User: The target is the ARID domain of sol1, a subunit of the SWI/SNF chromatin-remodeling complex of Schizosaccharomyces pombe.

Target sequence: AASFDKFMVSLISFMEKRGTPIKSYPQINNTPINLMMLYALVMRAGGSRQVSAHNFWPKISASLGFPSPDAISLLIQYYNSYLLPYEEAWL

Starting minibinder, 69 residues: MSGGERERNRLERLKFYKEMAVDLAVEFKIAKKRARERGITEGEASEFFDAAQALIDFFKEEAEKTERE

Where does the binder sit?

Reply: Its two helices cover a mostly helical site, including the target's nonpolar M36, A40, L41, M43 and W90, bordered by polar S3, K6 and R44. All structures and outcomes here are computed predictions, not laboratory measurements. Each mutant is compared with the baseline, the best design so far.

User: Does A54Y leave binding unchanged?

Reply: Yes, predicted binding is about the same, so the baseline stays. On helix 2, tyrosine keeps alanine's contact with target K6 and adds target F7, but the backbone hydrogen bond to target S3 disappears. Gains and losses may cancel.

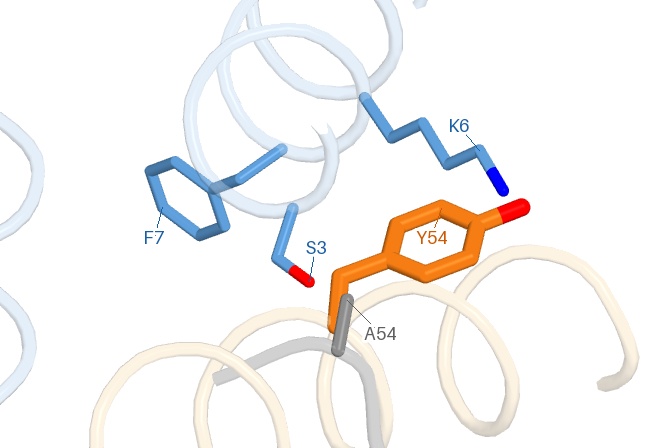
A54Y, with the old side chain gray, the new one orange, and target S3, K6 and F7 blue. In every panel, a dashed line is a polar contact in that particular model; the text follows the consensus of the predictions, so the two can differ.

User: Say whether M20F raises binding.

Reply: It doesn't; predicted binding falls sharply. Methionine on helix 1 nestles against target A40, L41 and R44, while the mutant has no reliable placement. A rigid ring probably cannot fit where the flexible chain does.

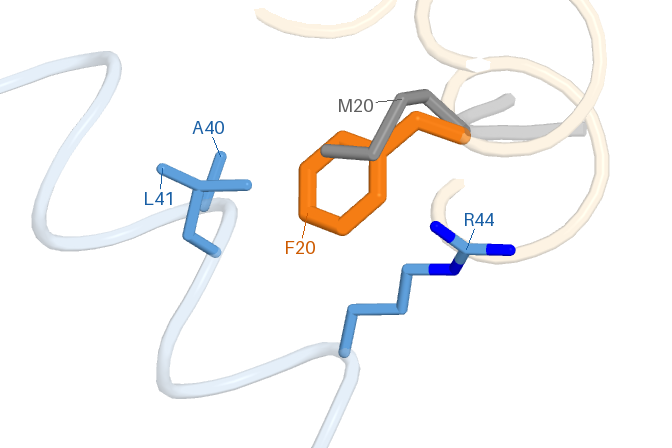
M20F beside target A40, L41 and R44.

User: Can E19Q, A52L and L55T together be regarded as beneficial?

Reply: No, they are predicted to be very detrimental, leaving the docking uncertain. Originally, E19 grazes target R44, A52 meets target W90, and L55 covers target M36, Y39 and A40. Polar threonine may suit that greasy patch poorly, but its effect isn't isolated.

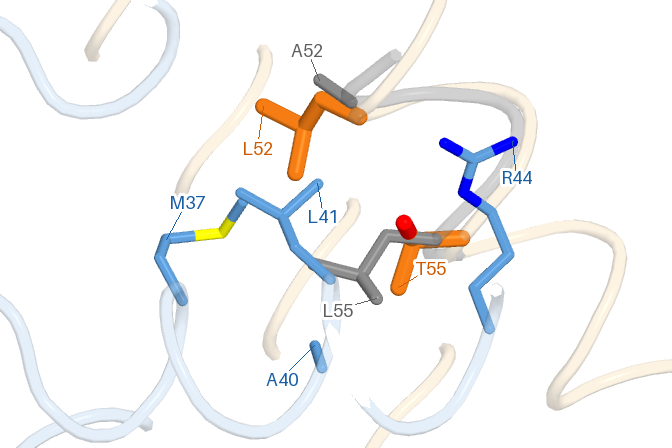
L55T and A52L with target M37, A40, L41 and R44.

User: Do L24F and A54Y leave binding unchanged?

Reply: No, modelled binding drops steeply, and no dependable complex forms. A54Y alone is neutral, which points to L24F. Leucine fits against target A40, M43 and R44, where phenylalanine may be too bulky.

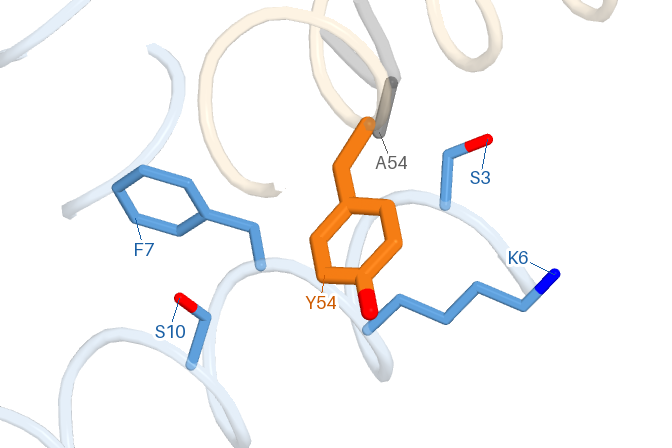
A54Y near target S3, K6, F7 and S10.

User: Say whether F48I, A51F and F58L raise binding.

Reply: They don't; expected binding is far lower, with no settled arrangement. Helix 2 gives up the F48 ring against target F14, Y86, A89 and W90, and the F58 ring against target S3 and M36. It also gains bulk where A51 skims target S10 and Y86. Lost packing or crowding could be responsible.

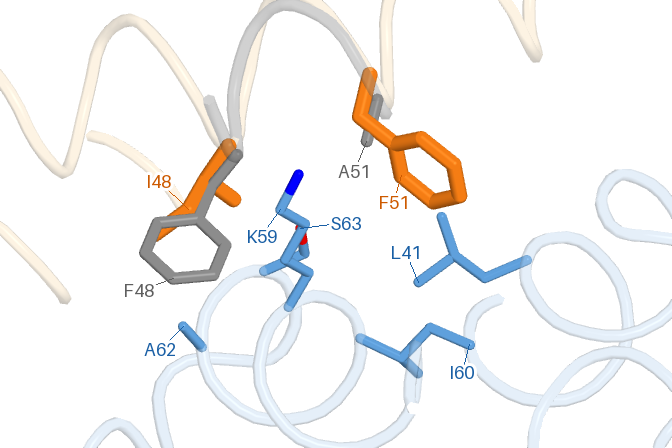
F48I and A51F with target L41, K59, I60, A62 and S63.

User: Can R38I with A54S be considered helpful?

Reply: No, the pair is predicted to do great harm, and the binder's position becomes unclear. Isoleucine cannot reproduce arginine's hydrogen bond to the target L91 backbone, while serine adds polarity beside target S3 and K6. This mutant cannot separate those effects.

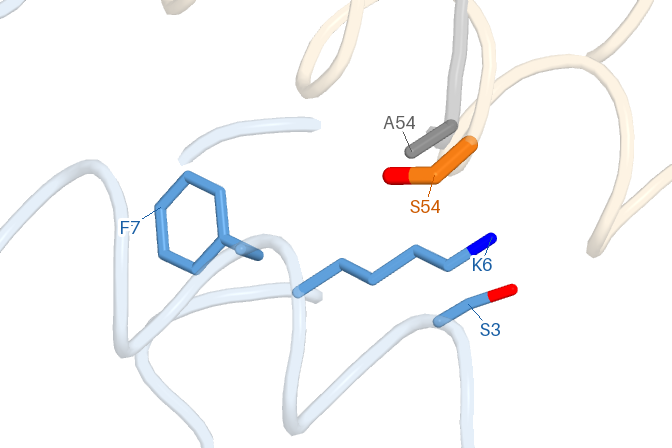
A54S beside target S3, K6 and F7.

User: Do E27D and F28M leave binding unchanged?

Reply: No, computed binding goes far down, without a trustworthy pose. On helix 1, E27 reaches target R44 and G46, and F28 lies against target Y39, M43 and W90. Shortening one and removing the other's ring may loosen that packing.

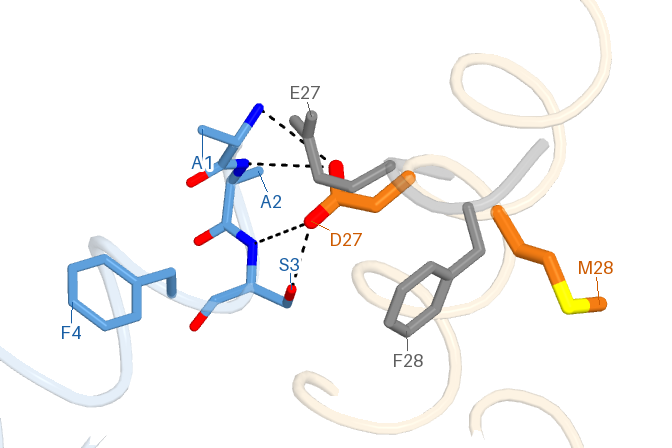
E27D and F28M with target A1, A2, S3 and F4.

User: Say whether G4E, F28L and F58Y raise binding.

Reply: They don't; they lower predicted binding. Binder position 4 has no lasting contact either way, and Y58 keeps target M36 while trading target S3 for F4. L28 loses target Y39 and M43 and only brushes W90, which binder F48 and F49 also release. That thinner packing is a plausible cause.

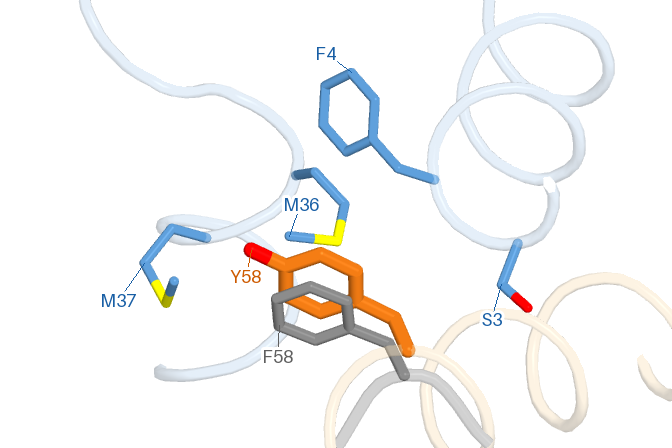
F58Y near target S3, F4, M36 and M37.

User: Can L55I be regarded as beneficial for engaging the target?

Reply: Yes, the predicted benefit is large, and this becomes the baseline. Isoleucine keeps target M36 and Y39 and exchanges target A40 for F7. Branching nearer the backbone while staying nonpolar may fit this patch better, even though binder E47 loses its salt bridge to target K17 and binder F48 loses some packing.

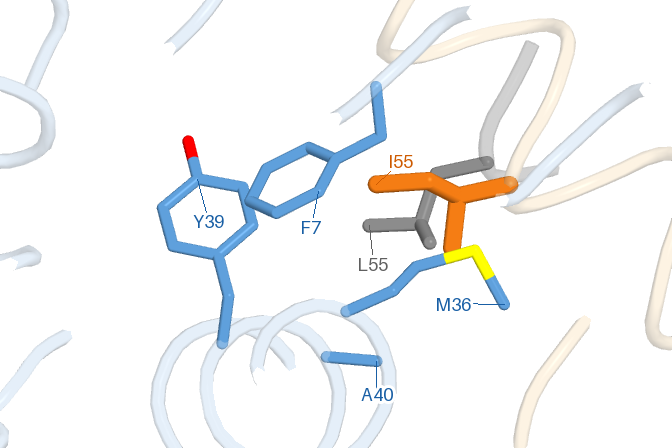
L55I among target F7, M36, Y39 and A40.

User: Do E19G, R38V and A45E leave binding unchanged?

Reply: No, predicted binding falls a long way. Valine loses arginine's hydrogen bonds to the backbone of target A89 and L91. The light touches of E19 on target R44 and A45 on target W90 also vanish. The lost bonds may matter, though glycine can also destabilize a helix.

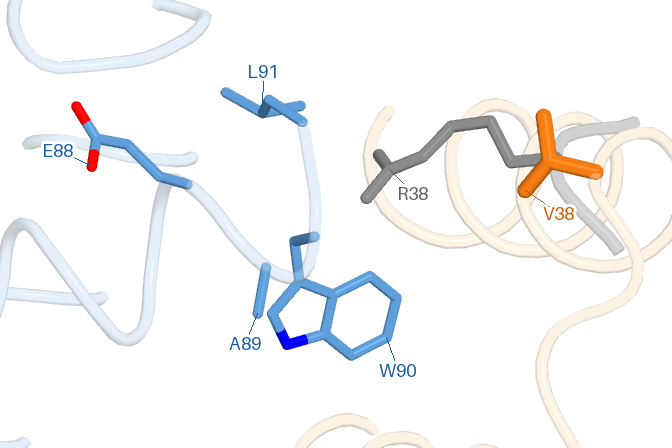
R38V near target E88, A89, W90 and L91.

User: Say whether F16W with E47Q raises binding.

Reply: It doesn't; modelled binding is flat, and neither is kept. Tryptophan rests on target L41 as phenylalanine does, and glutamine sits more snugly against target S10, apparently adding little.

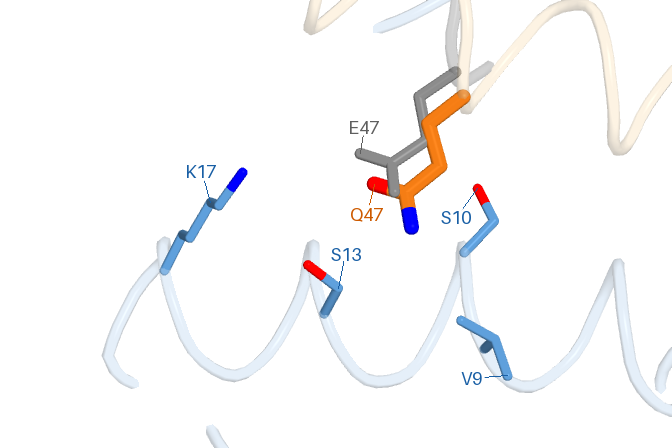
E47Q beside target V9, S10, S13 and K17.

User: Can D23Q, A31L and A51Y be considered beneficial?

Reply: No, they are predicted to be highly detrimental, yielding no convincing complex. Neutral glutamine cannot keep D23's salt bridge to target R44. A31 lies close to target W90, and A51 to target K6, F7, S10 and Y86, so larger side chains might also crowd the interface.

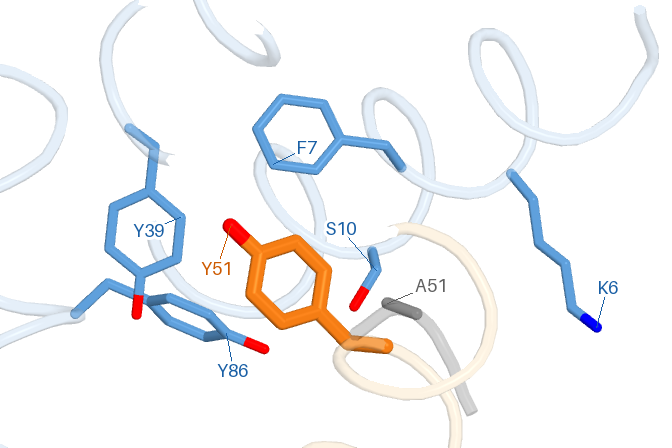
A51Y with target K6, F7, S10, Y39 and Y86.

User: Do F49I and A52F leave binding unchanged?

Reply: No, predicted binding goes up slightly, and both join L55I in the baseline. Neither position has a steady contact beforehand. Now I49 meets target W90, and F52 spans target Y39, M43 and W90, although binder F28 loses target Y39. The pair seems to fill this hydrophobic surface better.

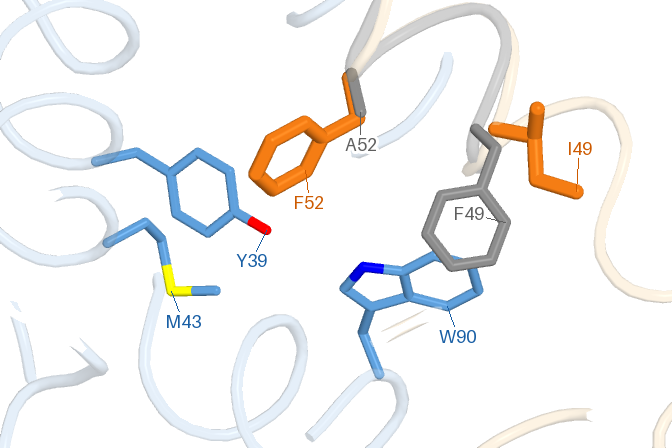
A52F and F49I beside target Y39, M43 and W90.

User: Say whether R38I alone raises binding.

Reply: It doesn't; it greatly lowers expected binding. Isoleucine touches target W90 but forfeits the hydrogen bond to the target L91 backbone. A new salt bridge from binder E44 to target K17 doesn't compensate, suggesting that arginine anchors this end of helix 1.

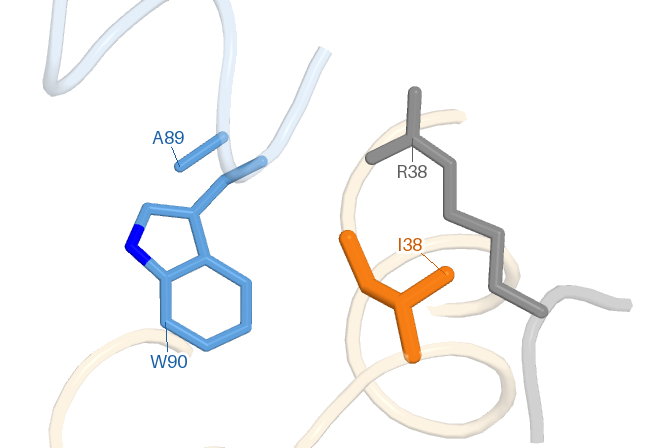
R38I with target A89 and W90.

User: Can A51L with A54L be regarded as helpful?

Reply: No, the computed effect is severely detrimental, and the binder cannot be placed reliably. Both alanines face the target's first helix, around K6. Since binder position 54 tolerates tyrosine, crowding at 51 is the likelier explanation.

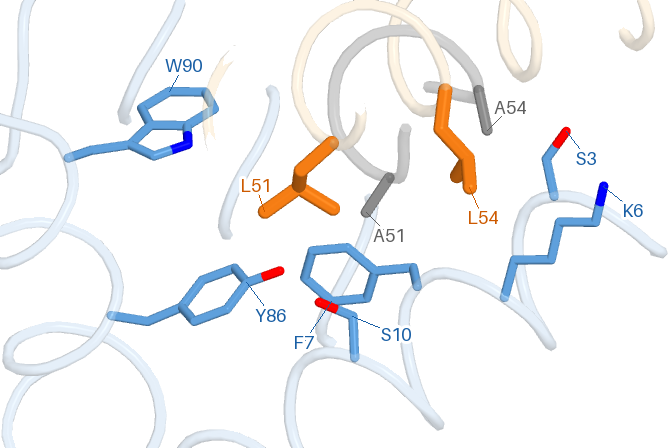
A54L and A51L near target S3, K6, F7, S10 and Y86.

User: Do E27R, A31Q and E47Q leave binding unchanged?

Reply: Yes, predicted binding is essentially unchanged, so the baseline stands. The original residues lean on target R44, W90 and S10 respectively, and each replacement forms a hydrogen bond to the same partner. Binder K32 and I49 lose target W90, however, and exposed hydrogen bonds often gain little over bonds to water.

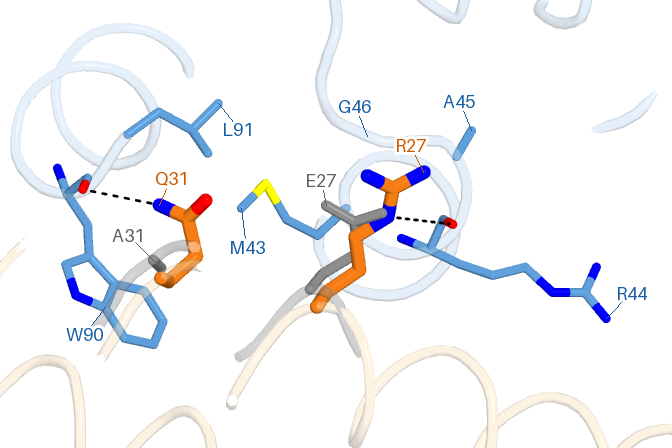
E27R and A31Q with target R44, G46, W90 and L91.

User: Say whether E27I, A31K and A35L raise binding.

Reply: They do, slightly, in the prediction, and all enter the baseline. I27 keeps target R44 and trades target G46 for M43. K31 retains alanine's contact with target W90, which L35 newly reaches. Added nonpolar contact along helix 1 may explain the gain, but no single replacement can be credited.

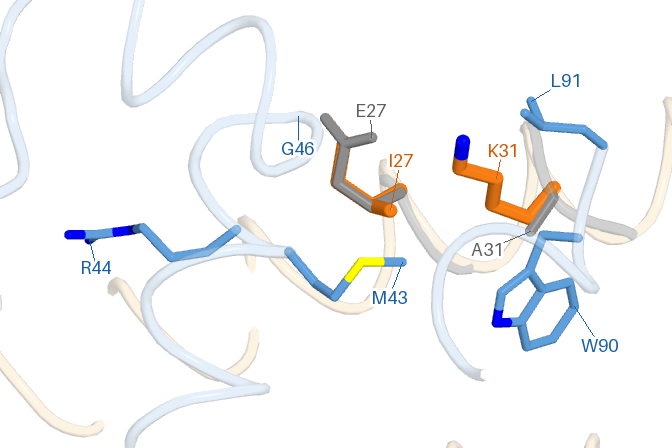
E27I and A31K near target M43, R44, G46, W90 and L91.

User: Can I27V be regarded as beneficial?

Reply: No, it is predicted to be inconsequential, and isoleucine stays. The shorter valine only grazes target M43 and R44, so close packing here seems dispensable.

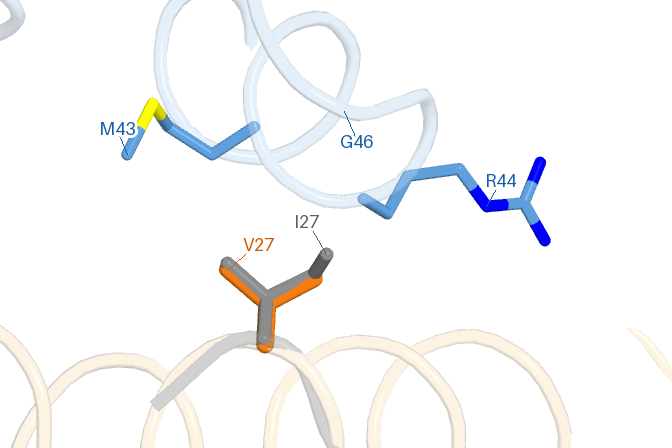
I27V beside target M43, R44 and G46.

User: Which design ranks best overall?

Reply: The one carrying E27I, A31K, A35L, F49I, A52F and L55I, which is predicted to bind far better than the start.

Its sequence: MSGGERERNRLERLKFYKEMAVDLAVIFKIKKKRLRERGITEGEASEFIDAFQAIIDFFKEEAEKTERE

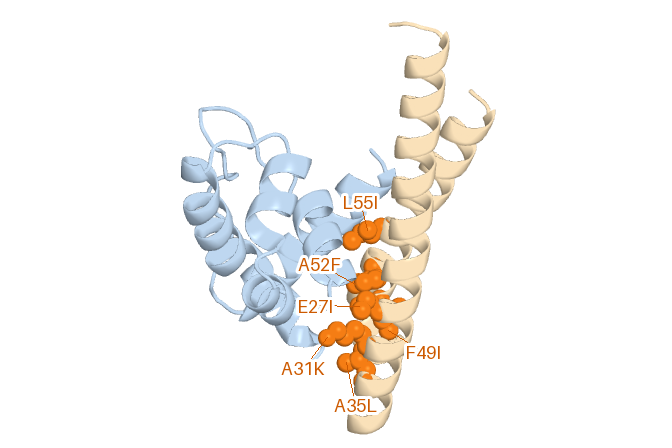
The whole final complex, with the target pale blue, the binder pale orange, and side chains that differ from the start as orange spheres.

User: What does this target want from a binder?

Reply: The predictions favor a closely fitted hydrophobic face with polar anchors. Isoleucine at binder position 55, against target F7, M36 and Y39, brings the clearest gain. Binder M20 and L24 suit the patch around target A40 and R44, with D23 supplying a salt bridge. Binder F28, F48 and F52 surround target W90 with rings, joined by K31, L35 and I49, while binder F16, F58 and F59 cover target L41, M36 and M37. At the edge, binder R38 hydrogen-bonds to the target backbone.

On the binder, the predictions argue against phenylalanine at 20 and probably 24, and against swapping R38 for a branched nonpolar residue. They also favor keeping 51 small and 28 aromatic, though that evidence comes only from combined replacements. Positions 16, 27, 47 and 54 tolerate some variation, and extra hydrogen bonds at the rim need not improve predicted binding.